Engineer: The target is an archaeal beta-barrel assembly-enhancing protease, possibly a single domain: MTDELEDQMVAKTEELEQENKPQEAVETAAELVAIDPKDAIVWFVKGKAHYVAEQFEESLSCLAKAAELERENPQIWQMMGYALLSLRRYSEAIPCLEYVVSKEPQNAESLSALGILHVISGDDKKARQYFDSALLANKRVAIPVLEHFHDKFFSTSPNIPSSAKAMVERVLETAKLVR

The starting minibinder is: SSEGTGLFSPLTPKEKQEVAEKAVEELKAEGFSPEELKVVRRIARRVLYGFGSPVFKEIIKRQFADKLSEKQLDRVLEKVEELQDELEAEVLAR

Here is the predicted structure of the unmutated complex.
Amino acid sequence: MTDELEDQMVAKTEELEQENKPQEAVETAAELVAIDPKDAIVWFVKGKAHYVAEQFEESLSCLAKAAELERENPQIWQMMGYALLSLRRYSEAIPCLEYVVSKEPQNAESLSALGILHVISGDDKKARQYFDSALLANKRVAIPVLEHFHDKFFSTSPNIPSSAKAMVERVLETAKLVR
Amino acid sequence: SSEGTGLFSPLTPKEKQEVAEKAVEELKAEGFSPEELKVVRRIARRVLYGFGSPVFKEIIKRQFADKLSEKQLDRVLEKVEELQDELEAEVLAR
Repeated sequence: MTDELEDQMVAKTEELEQENKPQEAVETAAELVAIDPKDAIVWFVKGKAHYVAEQFEESLSCLAKAAELERENPQIWQMMGYALLSLRRYSEAIPCLEYVVSKEPQNAESLSALGILHVISGDDKKARQYFDSALLANKRVAIPVLEHFHDKFFSTSPNIPSSAKAMVERVLETAKLVR
Repeated sequence: SSEGTGLFSPLTPKEKQEVAEKAVEELKAEGFSPEELKVVRRIARRVLYGFGSPVFKEIIKRQFADKLSEKQLDRVLEKVEELQDELEAEVLAR
């Protein structure tokens, strides 16, 4: 198969995710994997499609395959960290995201997610440090990540402390006042 | 520059394709051959869809070392990042 076909299918999968058609995105990504199962990007695309579909166990399975193919790629480990966080497997999510920031100290996505993990566990001081680092690194990236977890994860998780929700709200409010 | 999985990228798939095509056009003008431009497009996909983290430039350079020279690889990565950053800044300013 040609790289052009694979590029089209990658773009189509993302389009379907944005059109709120997550099952069609998963099916498109499954076809992509069938064409080129030895390329880590096809497994990563399928893992992301499953994540967007809120099928987090399936997401993790696909991302594990991607990691077998490109073990050192931090983007794969970052997405695995997100899937694990969404599954409430915090003890497994933290090492994934710590690996990412060890390789990319200014990775605002992973710094934001580490902040979320620590505020959930009540370590407000460490959460603040991660949020500050994420915003300094790239607030254009950090803000959407924090909004994602605040809007999607906190609203569906009854055991998140109100102080954690309040802290994330204050961080978002303050970050949006500064250009 | 955009970092991470692409899940939270400010660019739409159409805008990502725009960056890739503009990178191909500009590098064609710099003298990349048709075969080299196929490699450029593949590298751009990895960068734009979340696989081309700046920290992993060495991984990309290793993956494509038999297709492009090291100077060409540096130039491609620089061009794609520059165009991505320019369009992201424009989109976020709206």

Analyst: All structures and binding effects here are computed predictions, untested by experiment.

Engineer: Does swapping binder arginine 46 to alanine improve affinity?

Analyst: No, predicted affinity drops. Arg46, in helix 2, forms a salt bridge with target Asp39, which alanine cannot do. This candidate has no reliable pose, and the start remains our reference.

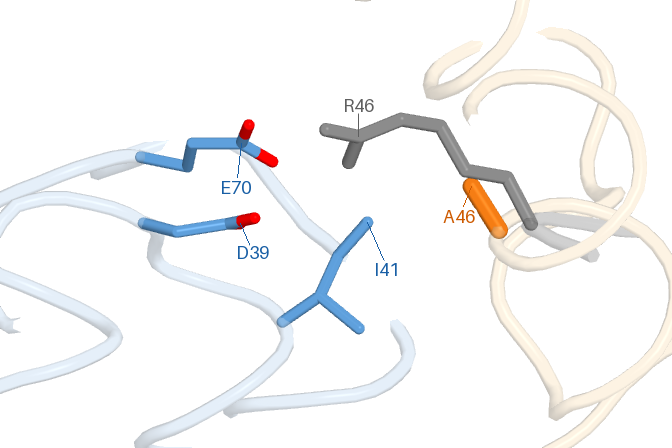
Arginine 46 to alanine, with the old side chain gray, the new orange, and target Asp39, Ile41 and Glu70 blue. The close-ups each come from a single predicted structure, whose polar contacts are dashed; the text follows the consensus of the predictions, so the two can differ.

Engineer: Could isoleucine 59 to valine boost binding?

Analyst: No, predicted binding stays level. Either side chain in helix 3 only grazes target Glu72, and contacts elsewhere are both gained and lost. Ile59 stays.

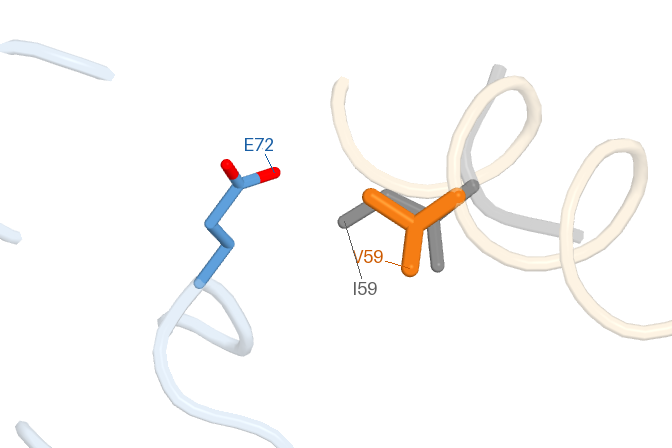
Isoleucine 59 to valine, with target Glu72.

Engineer: Is phenylalanine 8 to isoleucine, with tyrosine 49 to phenylalanine, worth pursuing?

Analyst: No, it is predicted to bind worse. The binder's loop residue Phe8 nestles against target Tyr82, Glu109, Pro144, Val145 and His148, while Tyr49 in helix 2 covers target Val10, Ala11 and Glu14. No dependable pose emerges, and this candidate alone cannot separate the swaps.

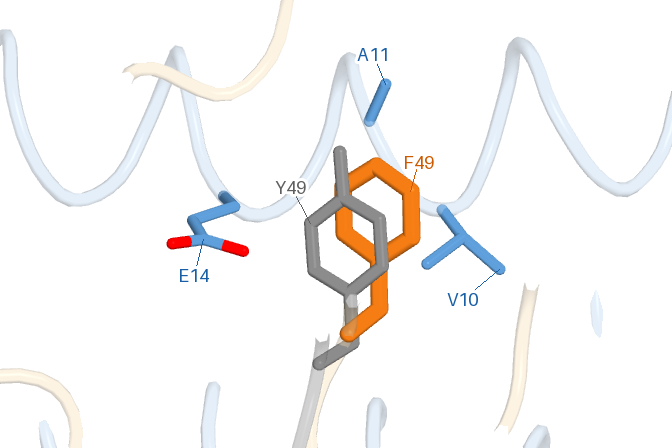
Tyrosine 49 to phenylalanine, with target Val10, Ala11 and Glu14.

Engineer: What would you expect from phenylalanine 8 to histidine?

Analyst: Little change in predicted binding. Histidine packs against and hydrogen-bonds to target Glu109, perhaps offsetting the loss of phenylalanine's broader contacts. The reference stands.

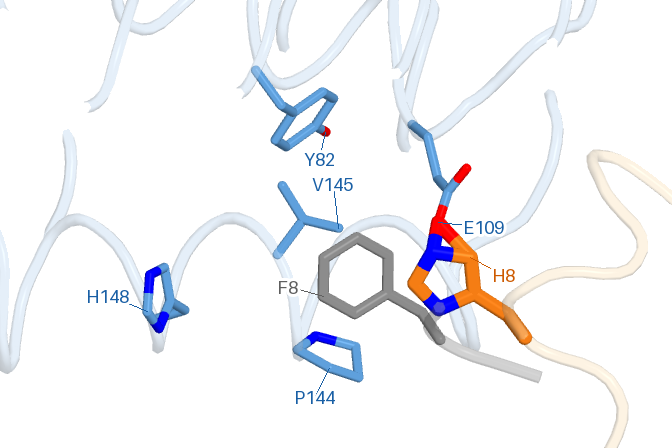
Phenylalanine 8 to histidine, with target Tyr82, Glu109 and His148.

Engineer: Does phenylalanine 8 to leucine improve affinity?

Analyst: No, predicted affinity falls, and the binder's placement is uncertain. Leucine is still hydrophobic, so this patch may prefer a flat ring.

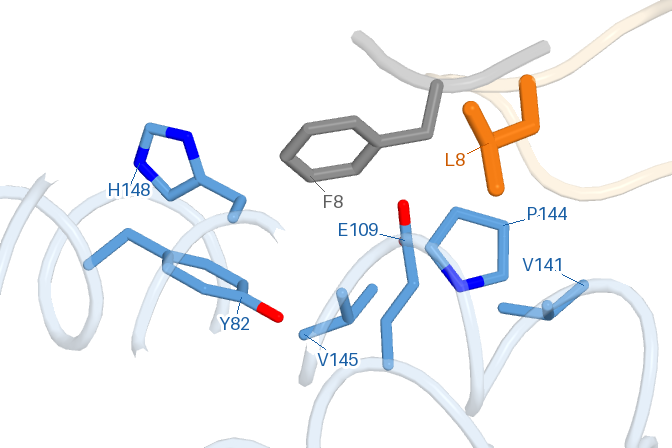
Phenylalanine 8 to leucine, with target Tyr82, Pro144 and Val145.

Engineer: Could glycine 6 to tyrosine strengthen binding?

Analyst: No, modeled binding holds steady. The loop glycine skims target Glu14, Lys48 and Glu109, and tyrosine merely brushes Gln75, Gln78 and Glu109. Its bulk finds no firm seat, and binder Thr5 loses some packing. Gly6 stays.

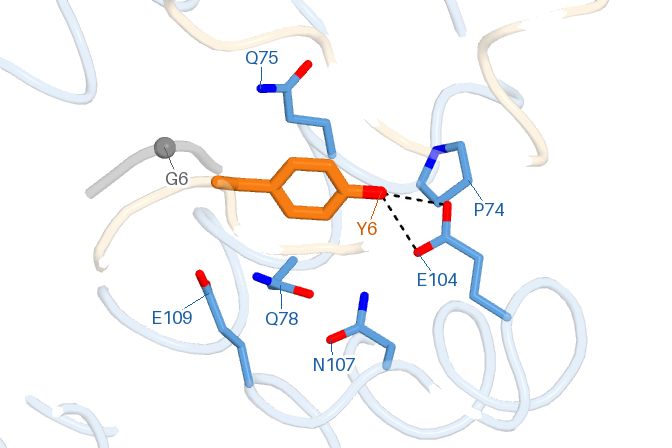
Glycine 6 to tyrosine, with target Gln75, Gln78 and Glu109.

Engineer: Is phenylalanine 8 to tyrosine, with tyrosine 49 to phenylalanine, worth pursuing?

Analyst: Not for predicted binding, which is about unchanged, so the reference stands. Tyr8 retains target Glu109 and Pro144, and Phe49 keeps Tyr49's contacts. This differs from the weaker isoleucine candidate only at position 8, again suggesting a preference for aromatic rings there.

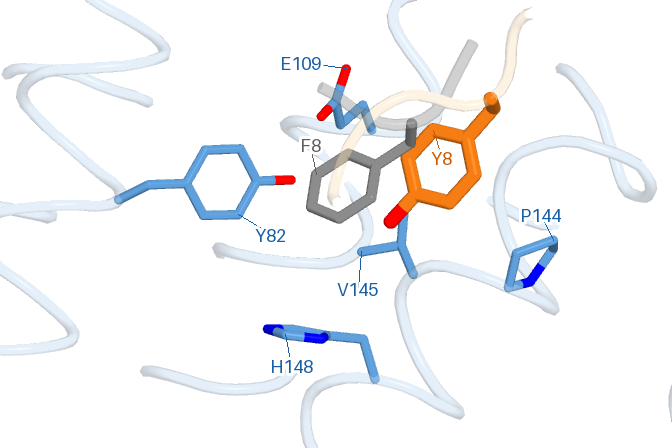
Phenylalanine 8 to tyrosine, with target Tyr82, Glu109 and Pro144.

Engineer: What might tyrosine 49 to arginine do to binding?

Analyst: Weaken it, the predictions say, with no trustworthy pose. Although target Glu14 is nearby, a flexible, charged chain probably suits nonpolar Val10 and Ala11 less well than a ring.

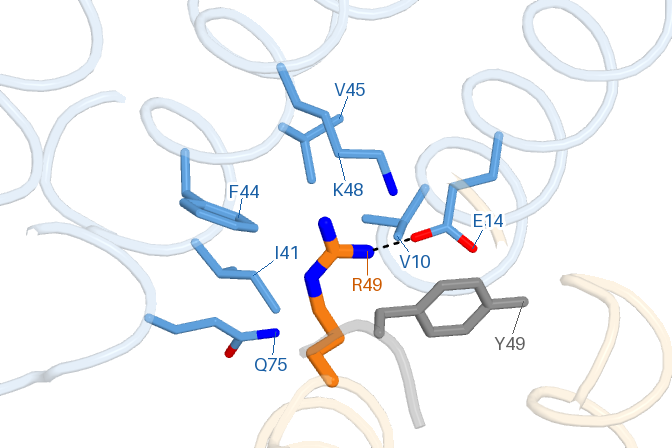
Tyrosine 49 to arginine, with target Val10, Glu14 and Lys48.

Engineer: Does glutamate 3 to tyrosine, with tyrosine 49 to phenylalanine, improve affinity?

Analyst: Yes, predicted affinity improves, and this becomes the reference. The binder's loop residue Glu3 lies near target Glu104, both negative, whereas Tyr3 rests against target Val141. Phe49 covers the same patch as Tyr49. Trading repulsion for packing plausibly helps, but neither swap is assessed alone.

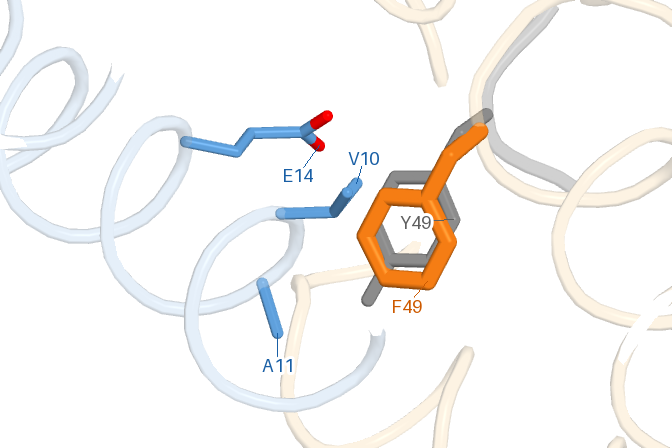
Tyrosine 49 to phenylalanine, with target Val10, Ala11 and Glu14.

Engineer: Could proline 13 to leucine boost binding?

Analyst: No, it is expected to reduce binding. Pro13, in helix 1, sits against target Glu14, Glu15 and Gln18. Leucine packs only against Glu15, and its backbone hydrogen bond to Gln18 apparently cannot replace proline's compact fit.

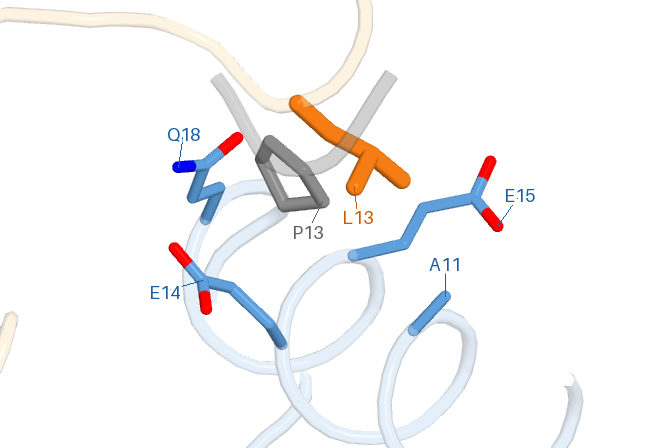
Proline 13 to leucine, with target Glu14, Glu15 and Gln18.

Engineer: Is serine 2 to alanine, with tyrosine 3 to tryptophan, worth pursuing?

Analyst: No, it is predicted to bind far worse. In the reference, Ser2 lightly touches target Glu109 and Asn138, while Tyr3 meets target Val141. Tryptophan might be too bulky, but with paired swaps and no credible pose, the cause is unresolved.

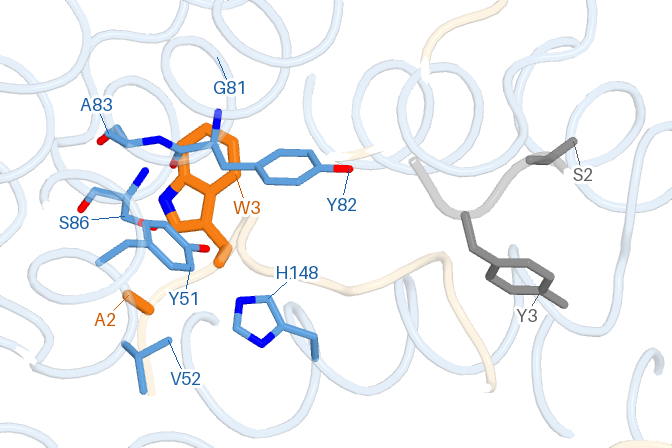
Serine 2 to alanine and tyrosine 3 to tryptophan, overlaid on the reference pose, with target Tyr51, Tyr82 and His148.

Engineer: What would you expect from serine 2 to lysine, with arginine 46 to lysine?

Analyst: Weaker predicted binding. Lys2 only grazes target Asn138 and Val141, while Lys46 preserves arginine's salt bridge to target Asp39 and its packing against Ile41. These contacts don't explain the decline.

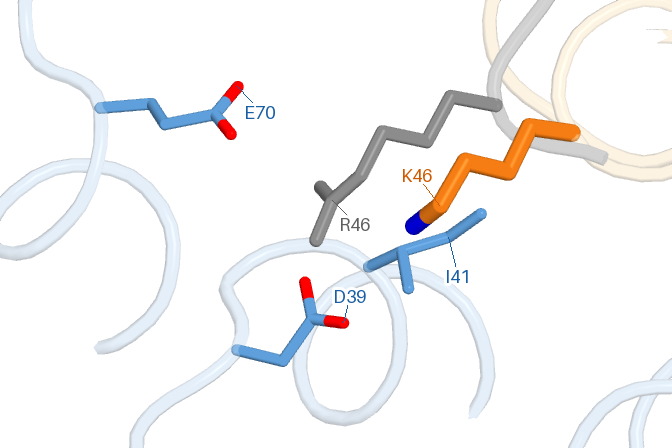
Arginine 46 to lysine, with target Asp39, Ile41 and Glu70.

Engineer: Does leucine 7 to serine, with leucine 92 to tyrosine, improve affinity?

Analyst: No, computed affinity drops, and the pose is uncertain. The binder's loop residue Leu7 lies against target Lys48, Tyr51, Met79 and Tyr82, and Leu92 in helix 4 against target Arg140. Small, polar serine probably sacrifices hydrophobic packing, though either swap could be responsible.

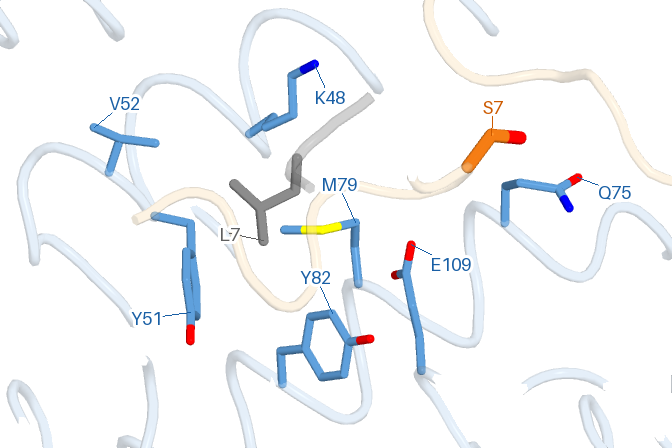
Leucine 7 to serine, overlaid on the reference pose, with target Lys48, Tyr51, Met79 and Tyr82.

Engineer: Could arginine 45 to valine strengthen binding?

Analyst: Yes, predicted binding rises greatly, making this the reference. In the preceding reference, Arg45 in helix 2 leans on target Asp7 without a salt bridge. Valine keeps that contact and adds target Val10, while binder Tyr3 gains packing against target Asn107. A compact nonpolar group seems to fit better here, despite the acidic surroundings.

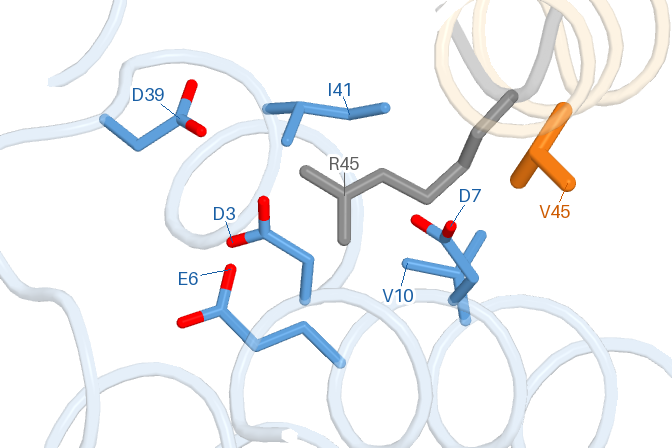
Arginine 45 to valine, with target Glu6, Asp7, Val10 and Ile41.

Engineer: What might phenylalanine 56 to glycine do to binding?

Analyst: Strengthen it, by prediction, so this swap joins the reference. Phe56, in helix 3, makes no consistent target contact, and glycine only brushes target Gln75 and Glu104. However, binder Val55 gains a backbone hydrogen bond to Glu104, so removing the ring may let this segment settle closer.

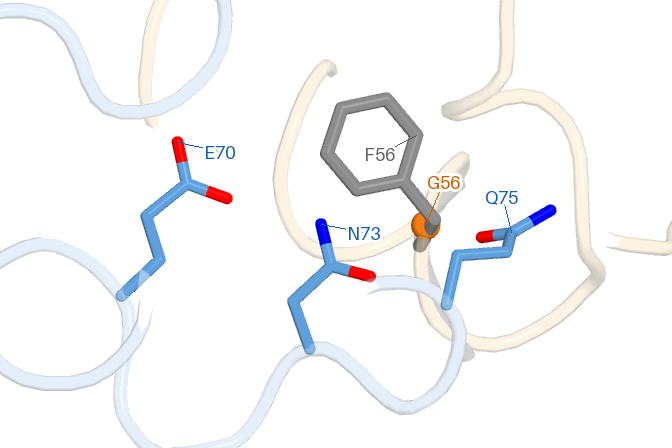
Phenylalanine 56 to glycine, with target Glu70, Asn73 and Gln75.

Engineer: Which candidate is best overall?

Analyst: The one combining glutamate 3 to tyrosine, arginine 45 to valine, tyrosine 49 to phenylalanine and phenylalanine 56 to glycine. It has a confidently modeled interface and far better predicted binding than the start: SSYGTGLFSPLTPKEKQEVAEKAVEELKAEGFSPEELKVVRRIAVRVLFGFGSPVGKEIIKRQFADKLSEKQLDRVLEKVEELQDELEAEVLAR

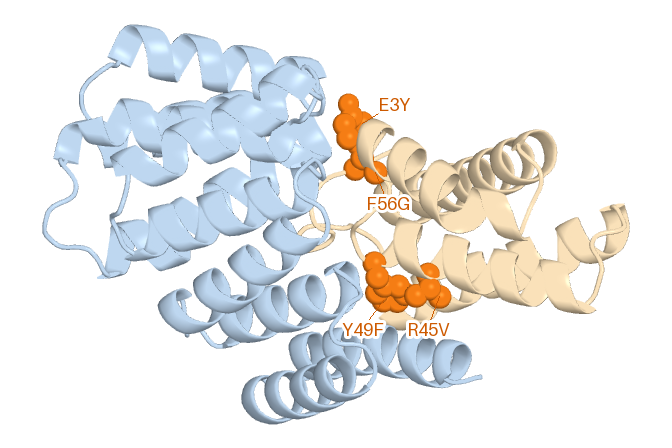
The whole final complex, with the target pale blue, the binder pale orange, and side chains differing from the start as orange spheres.

Engineer: What does this target want from a binder?

Analyst: The predictions favor hydrophobic anchors among polar contacts. In the binder's opening loop, that means Leu7 against target Tyr51 and Met79, an aromatic ring at position 8 by target Pro144, and Thr5 hydrogen-bonding to target Glu109. Farther along, they favor compact Pro13, Val45 and a ring at 49 around target Val10 to Gln18, with Phe51 over target Ile41 and Phe44.

Positive charges suit sites where they pair up: binder Lys16, Arg42, Arg46 and Arg62 reach target Glu14, Asp3, Asp39 and Glu72, respectively. Glycine is favored at 56, and tyrosine at 3, at least alongside Phe49. In the final model, Tyr3 joins binder Gly4, Gly50 and Ser53 in hydrogen-bonding to target Gln75.

The predictions argue against aliphatic replacements at 8, leucine at 13, arginine at 45 or 49, and alanine at 46. Paired swaps suggest, less certainly, avoiding glutamate or tryptophan at 3, serine at 7 and lysine at 46.